# A nanobody along the helix and strand of an Ara4FN transferase

A tryptophan sat at one end of the site, on a helix that ran beside a strand of the target, an undecaprenyl-phosphate Ara4FN transferase from Bacteroidota. All the structures and verdicts here came from computation, and no affinity was measured.

The target sequence, possibly a single domain: MMQISVIIPLLNERESLNELHRWIAEVMRKNAFSYEIIFIDDGSTDGSWNEIKRIAAEDNQVKGIRFLKNYGKSQALNIGFKKSKR

The starting nanobody, numbered sequentially along its chain: QVKLEESGGGSVQTGGSLRLTCAASGRTFSIYAMGWFRQAPGKEREFVSGILLGDGSTGYADSVKGRFTISRDNAKNTVDLQMNSLKPEDTAIYYCAARSEIRIGGIYILISYWGQGTQVTVSS

This is the structural model for those sequences.
């Protein structure tokens, strides 16, 4: 069984998070992948973090990390790689 | 740091009702959501119902909407799942889940805690 970690750095993407999550989950189920989704909130101010928390509450395969301030996409990706499942 | 204790499982006939309770203890101040997942033999664990502790908003899996109701008691750090009109398809081990938001330095991380599970069996 293939195991995949999907790492998603974001900033102010509140309106797109539900649709993105649903699409990733559908793709992973159709391909029978074992997976996790790691959202990395790079300091959003638009309610993105609250939306990530709501998604994670309903999907055990979703994990979240939030920075208190914006560090930029490359640093967010680096931390996500360190937290990923391999 | 967080311990979850489930109660209220058991066996009932189709159409019956059961009420599950989950009590959280330990470092409960960081819990932002509580809820229930279930796992039937040979199937993946699936979301059943949850409640966000901040604003009280609730969510339900499509398969249980209209039959199950989640509620909380802030004074006791408990959530209840009232399960009405039970069907054989609801037979599963039900797990309480708690979601915490913790801060480590300049980073917030979401952590999940799980109970041991309680068996619900619905006979024809």
């Amino acid at each position: 069984m293939m195991q995949i970690s999907v790492i998603i750095p974001l900033l102010n993407e509140r309106e797109s998070l539900n649709e993105l999550h649903r699409w990733i989950a559908e793709v992973m189920r159709k391909n029978a992948f074992s997976y996790e989704i790691i959202f990395i909130d790079d300091g959003s101010t638009d309610g993105s973090w609250n939306e990530i928390k709501r998604i994670a509450a309903e999907d055990n395969q979703v994990k979240g990390i939030r920075f208190l301030k914006n560090y930029g996409k490359s640093q967010a990706l680096n931390i996500g790689f360190k937290k990923s499942k391999r | 740091q967080v311990k979850l204790e489930e109660s209220g499982g058991g066996s009932v006939q189709t159409g019956g009702s059961l009420r599950l309770t989950c009590a959280a203890s330990g470092r409960t101040f960081s819990i932002y959501a509580m809820g229930w997942f279930r796992q039937a033999p040979g199937k993946e664990r699936e979301f059943v119902s949850g409640i966000l502790l901040g604003d009280g908003s609730t969510g339900y899996a499509d398969s249980v909407k209209g039959r199950f109701t989640i509620s909380r008691d802030n004074a006791k750090n408990t959530v209840d799942l009232q399960m009405n009109s039970l069907k054989p398809e609801d037979t599963a081990i039900y797990y309480c889940a708690a979601r915490s938001e913790i801060r480590i330095g300049g980073i917030y991380i979401l952590i999940s805690y799980w109970g041991q599970g309680t068996q619900v069996t619905v006979s024809s």

That tryptophan was the target's Trp49, and its helix continued through Lys53, Arg54, Ala56, Ala57 and Glu58. The nanobody's CDR3 paired with the neighbouring strand, from Gly64 to just past Phe67. Every swap was made in the nanobody, and each variant was compared with the best design so far, the reference.

## The helix face and the strand beside it

The first variant combined R99T and L110V in CDR3. Arg99 had hydrogen-bonded to the backbone of the target's Ala56 and rested against Ala57. Leu110 had nestled among Trp49, Lys53 and Gly64, pairing its backbone with Gly64. The modelled interaction got much weaker, and no reliable pose emerged. Both replacements were shorter and may have fallen short of their partners.

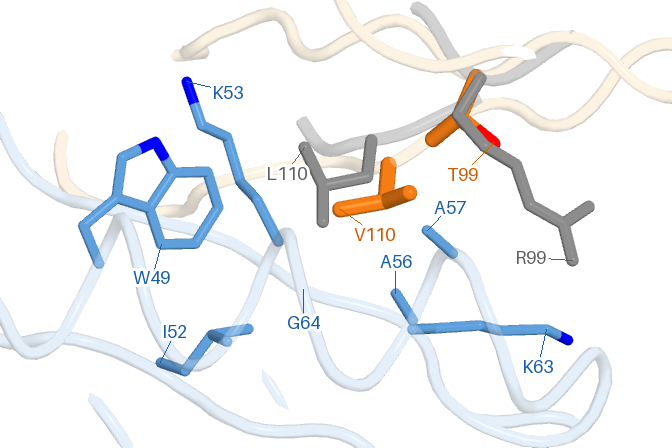
R99T and L110V on the reference pose near Trp49, Lys53 and Ala56, with old side chains gray, new ones orange and target residues blue. Throughout, dashed lines are the polar contacts of just the one model drawn; some don't hold up in repeat predictions, and the text doesn't count them.

Next came Y32Q in CDR1 and L52D in CDR2. Tyr32 had lain against the target's Lys53 and hydrogen-bonded to its backbone, while Leu52 had leaned on Arg54. This was a poorer predicted binder. It docked differently, with neither new residue holding a contact, so the attraction one might expect between Asp52 and Arg54 never appeared.

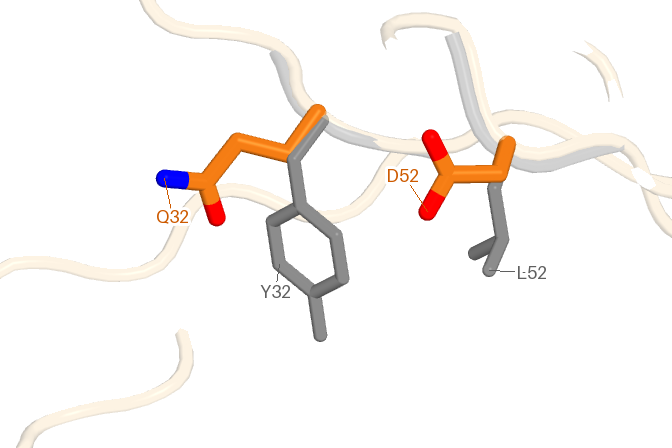
Y32Q and L52D with the old binder laid onto the new pose, and no target residue close enough to draw.

R99T returned with Y108K. Besides Arg99's hold on the helix, this altered Tyr108, which had paired backbones with the target's Arg66 and lain over Arg66 and Leu68. The pair was predicted to be harmful. In a new pose, Thr99 had no lasting partner and Lys108 merely brushed the target's Ile7, Ile8, Pro9 and Leu77. Repulsion from Arg66 may have contributed.

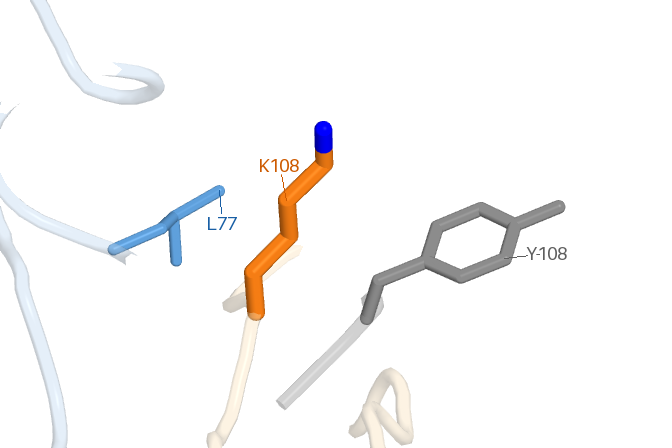
Y108K near the target's Leu77, with the old binder laid onto the new pose.

Y32V, on its own, replaced the ring that had lain against the target's Lys53. The modelled interaction weakened sharply, leaving no dependable pose. Valine offered neither a broad face for lysine's carbon chain nor a hydroxyl for the backbone.

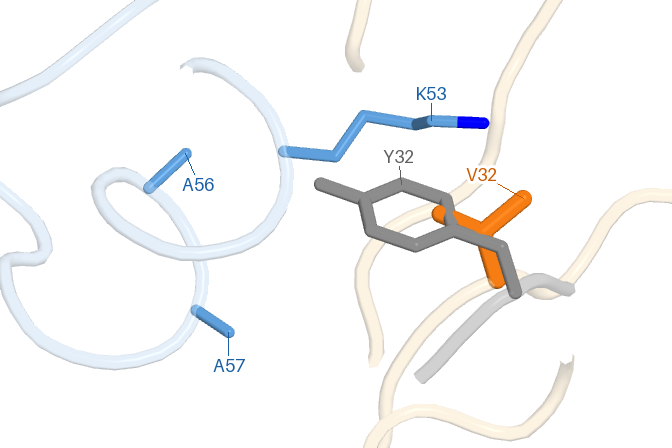
Y32V near the target's Lys53, Ala56 and Ala57.

R99K kept the positive charge beside the target's Ala56, while G105M enlarged a CDR3 glycine that had grazed Leu68. The result was a poorer predicted binder. The pose shifted: Lys99 skimmed the target's Lys85, Met105 found no steady partner, and the nanobody's Ile111 met the target's Ile4. Charge alone may not have replaced arginine's branched hydrogen-bonding tip, though methionine could have been responsible.

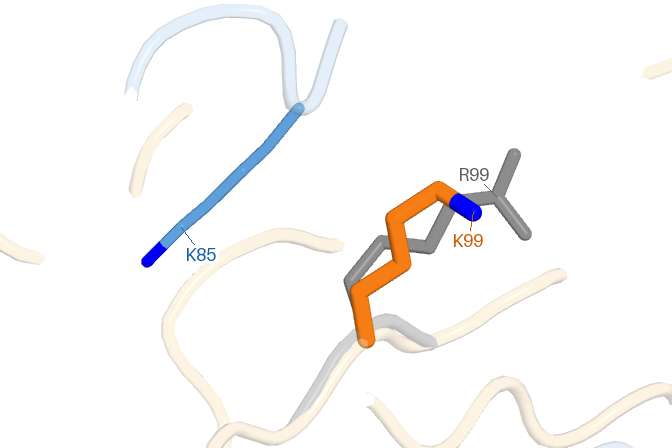
R99K near the target's Lys85, with the old binder laid onto the new pose.

Y32G removed the side chain facing the target's Lys53, and I107L reshaped the one resting on Phe67. Together they were predicted to be very harmful, and the nanobody could not be placed with confidence. Given the valine result, losing Tyr32 was probably enough.

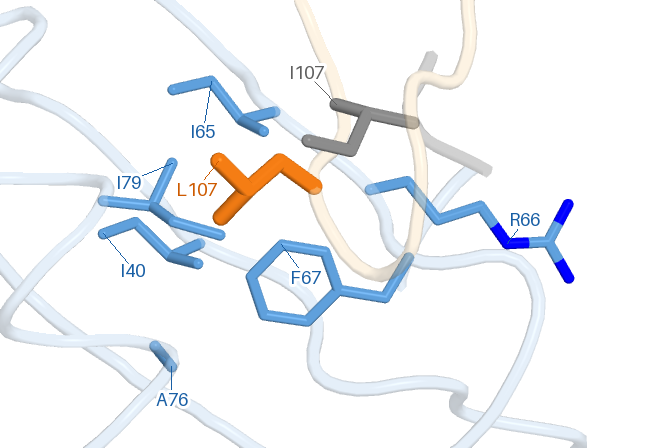
I107L on the reference pose near the target's Ile65, Phe67 and Ile79.

Y32I and Y108F changed the tyrosines at the target's Lys53 and Arg66. The modelled interaction became far weaker, with no settled pose. Position 108 had lost only a hydroxyl, so suspicion again fell on position 32.

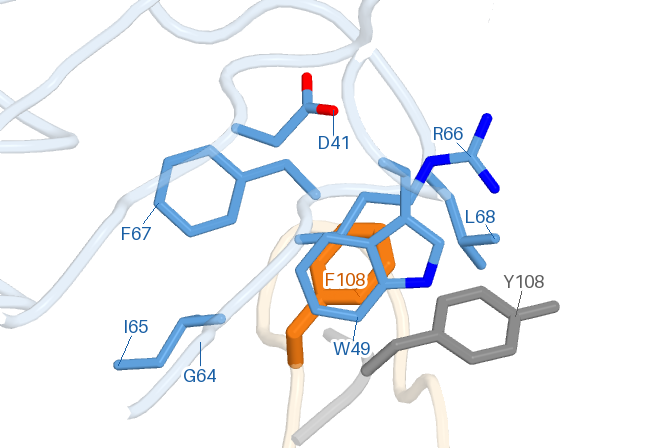
Y108F on the reference pose near the target's Trp49, Arg66 and Leu68.

G105A added a methyl group near the target's Leu68, and L110D replaced the leucine beside Trp49. This made a much poorer predicted binder, without a trustworthy pose. Burying a carboxylate in a leucine's niche would be costly, although the glycine's flexibility might also have mattered.

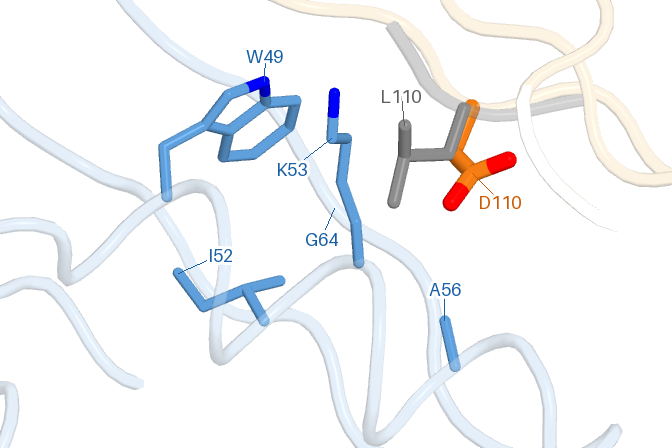
L110D on the reference pose near the target's Trp49, Ile52 and Lys53.

Y32L alone offered the target's Lys53 a larger aliphatic group than valine in place of the ring. The swap was predicted to be severely harmful, and the docking became uncertain. Hydrophobic bulk apparently could not stand in for tyrosine.

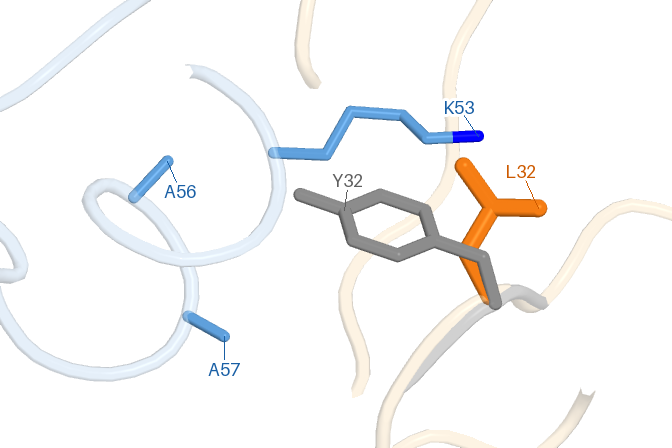
Y32L on the reference pose near the target's Lys53, Ala56 and Ala57.

R99N and L110F revisited the contacts with the target's Ala56 and Trp49. The modelled interaction got much weaker, and no convincing pose remained. Asparagine may have been too short or phenylalanine too wide, and the pairing could not separate them.

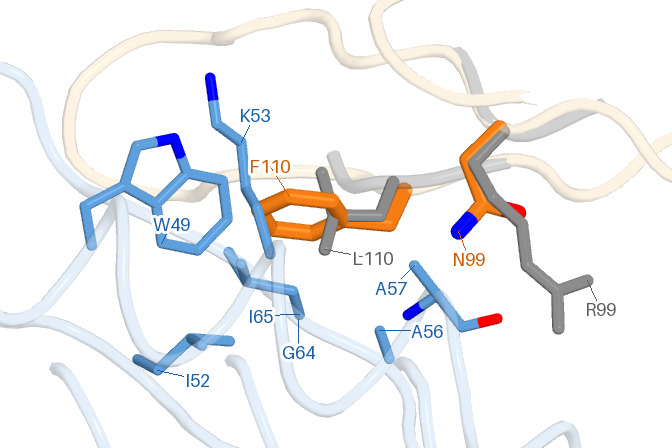
R99N and L110F on the reference pose near the target's Trp49, Lys53 and Ala56.

## The charged rim

L52I rearranged the side chain leaning on the target's Arg54, while Y108D put an acid where tyrosine had covered Arg66 and Leu68. This was a better predicted binder and became the reference. Ile52 only grazed Arg54 and Ala57. Asp108 kept the backbone pairing, lay against Trp49 and Arg66, and formed a salt bridge with Arg66. The nanobody's Glu101 also bridged to Arg66, although its Arg103 brought a like charge close. Charge complementarity was the likely explanation, consistent with the earlier lysine result, but neither swap was tested alone.

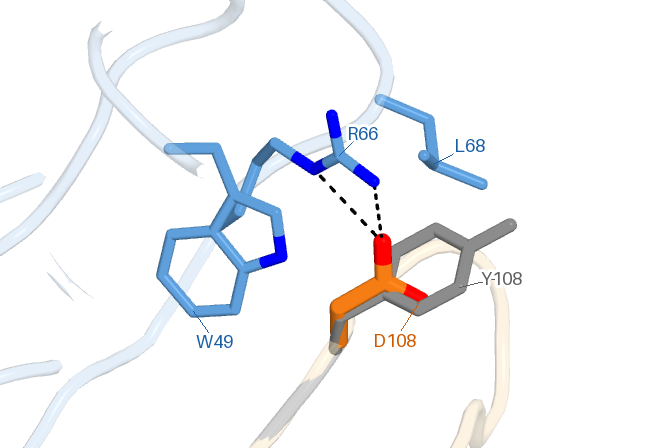
Y108D near the target's Trp49, Arg66 and Leu68.

G54S in CDR2 and I104E in CDR3 changed residues that had no lasting contact with the target. The modelled interaction got stronger, and both swaps were carried forward. Ser54 still had no partner, and Glu104 just reached the target's Lys83. A loose electrostatic attraction was possible, but the contacts did little to explain the gain.

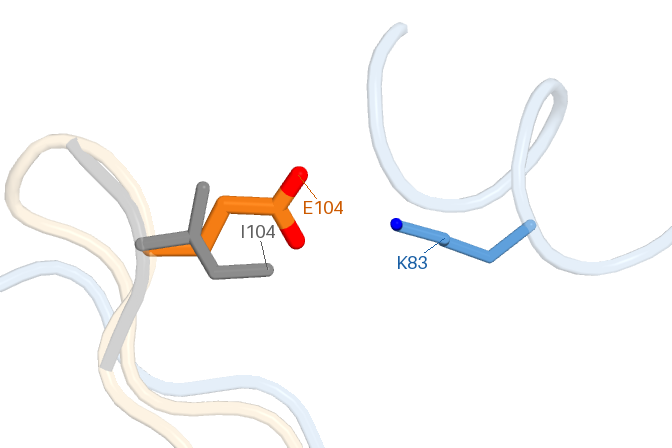
I104E near the target's Lys83.

## From Trp49 to the Asn60 loop

Y32S and L110N put small polar groups in place of the residues flanking the target's Lys53. The pair was predicted to be very harmful and yielded no credible pose. Both swaps removed nonpolar surface that had probably helped seat the nanobody on the helix.

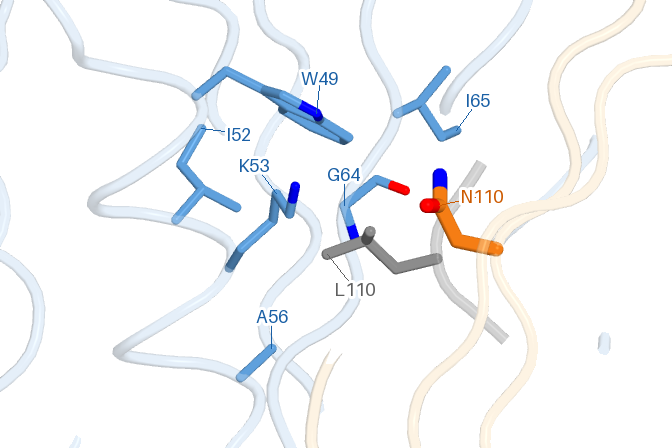
L110N on the reference pose near the target's Trp49, Lys53 and Gly64.

R99Y changed only the arginine that had hydrogen-bonded to the target's Ala56. The variant was a far poorer predicted binder, with its placement unresolved. This isolated position 99, and suggested that, like the earlier replacements, tyrosine could not reproduce arginine's reach and hydrogen bonding.

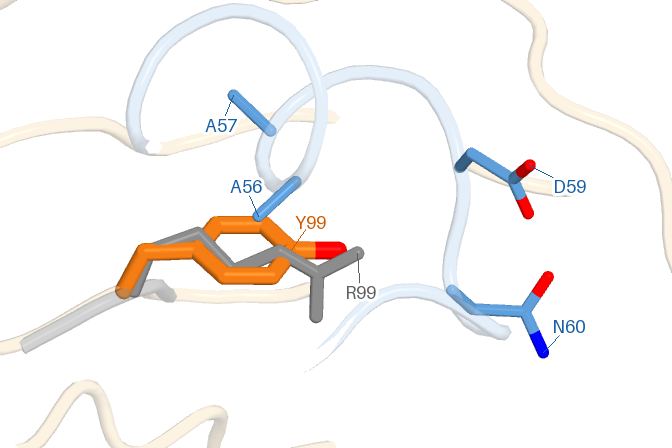
R99Y on the reference pose near the target's Ala56, Asp59 and Asn60.

G59L enlarged a CDR2 glycine that had skimmed the target's Glu58. With it came E101Y, removing a glutamate that had hydrogen-bonded to Trp49 and formed salt bridges with Lys53 and Arg66. The combination was predicted to be harmless but no better, so the reference stayed. Leu59 settled against Glu58, Tyr101 held no contact, and the nanobody's Asp108 lost touch with Trp49. A gain may have offset a loss, or Glu101 mattered less than its contacts implied.

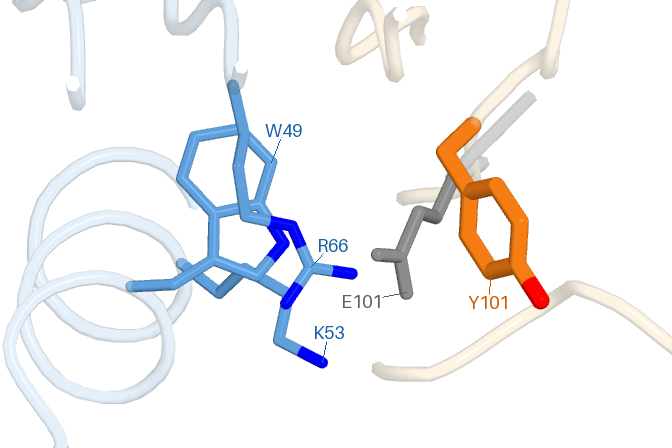
E101Y near the target's Trp49, Lys53 and Arg66.

S112L replaced a CDR3 serine with no steady target partner. The swap was predicted to be helpful, and this variant became the reference. Leu112 rested against the target's Asn60. The nanobody's Arg99 moved from Ala57 onto Ala56 and added hydrogen bonds to the backbones of Asp59 and Val62. The leucine seemed both to add surface and to help seat the arginine.

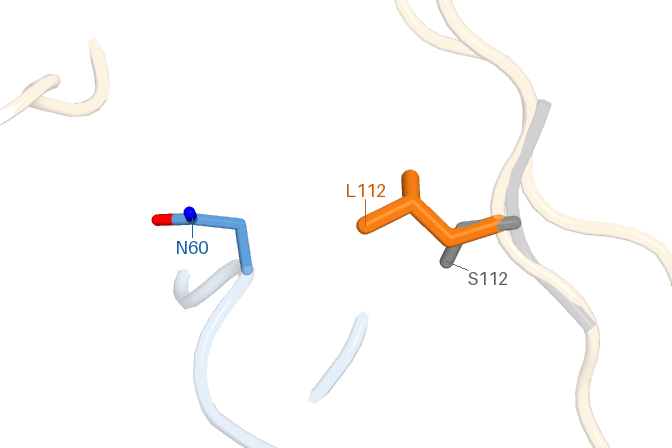
S112L near the target's Asn60.

A33L enlarged a CDR1 alanine that had grazed the target's Ala57, while L112S took the leucine off Asn60. The modelled interaction weakened greatly, and no firm pose was found. Because the previous reference had docked with Ser112, the collapse pointed to Leu33, which probably crowded the helix.

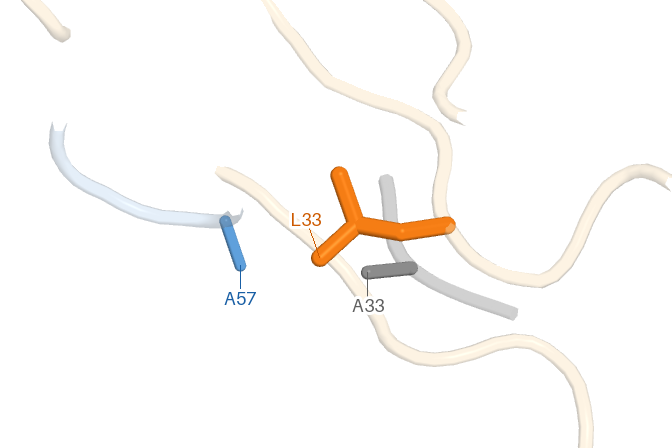
A33L near the target's Ala57.

## The whole interface

The best design was the S112L variant, which also carried L52I, Y108D, G54S and I104E. It was a far better predicted binder than the start, with a confidently modelled interface.

Its sequence: QVKLEESGGGSVQTGGSLRLTCAASGRTFSIYAMGWFRQAPGKEREFVSGIILSDGSTGYADSVKGRFTISRDNAKNTVDLQMNSLKPEDTAIYYCAARSEIREGGIDILILYWGQGTQVTVSS

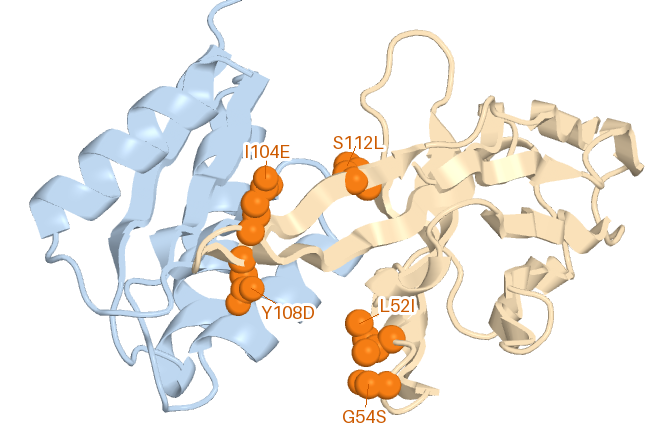
The final complex, with the target pale blue, the binder pale orange and side chains that differ from the start as orange spheres.

The predictions favored a nanobody that gripped the helix with Tyr32 against the target's Lys53 and with Arg99 reaching the backbone of Ala56, Asp59 and Val62. Single swaps supported both choices. They also favored Leu110 beside Trp49, although it was never changed alone, and Leu112 against Asn60.

Along the strand, the favored design paired the backbones of its Gly106, Asp108 and Leu110 with the target, laid Ile107 on Phe67, and met Arg66 with acidic side chains. At the rim, its Ile52, Asp55 and Ser57 engaged the target's Arg54, while framework aromatics covered Glu58 and Asn60.

The predictions argued against losing Tyr32 or Arg99 and against bulk at position 33. More tentatively, they disfavored a positive charge at 108 and any change in the shape or polarity of Leu110.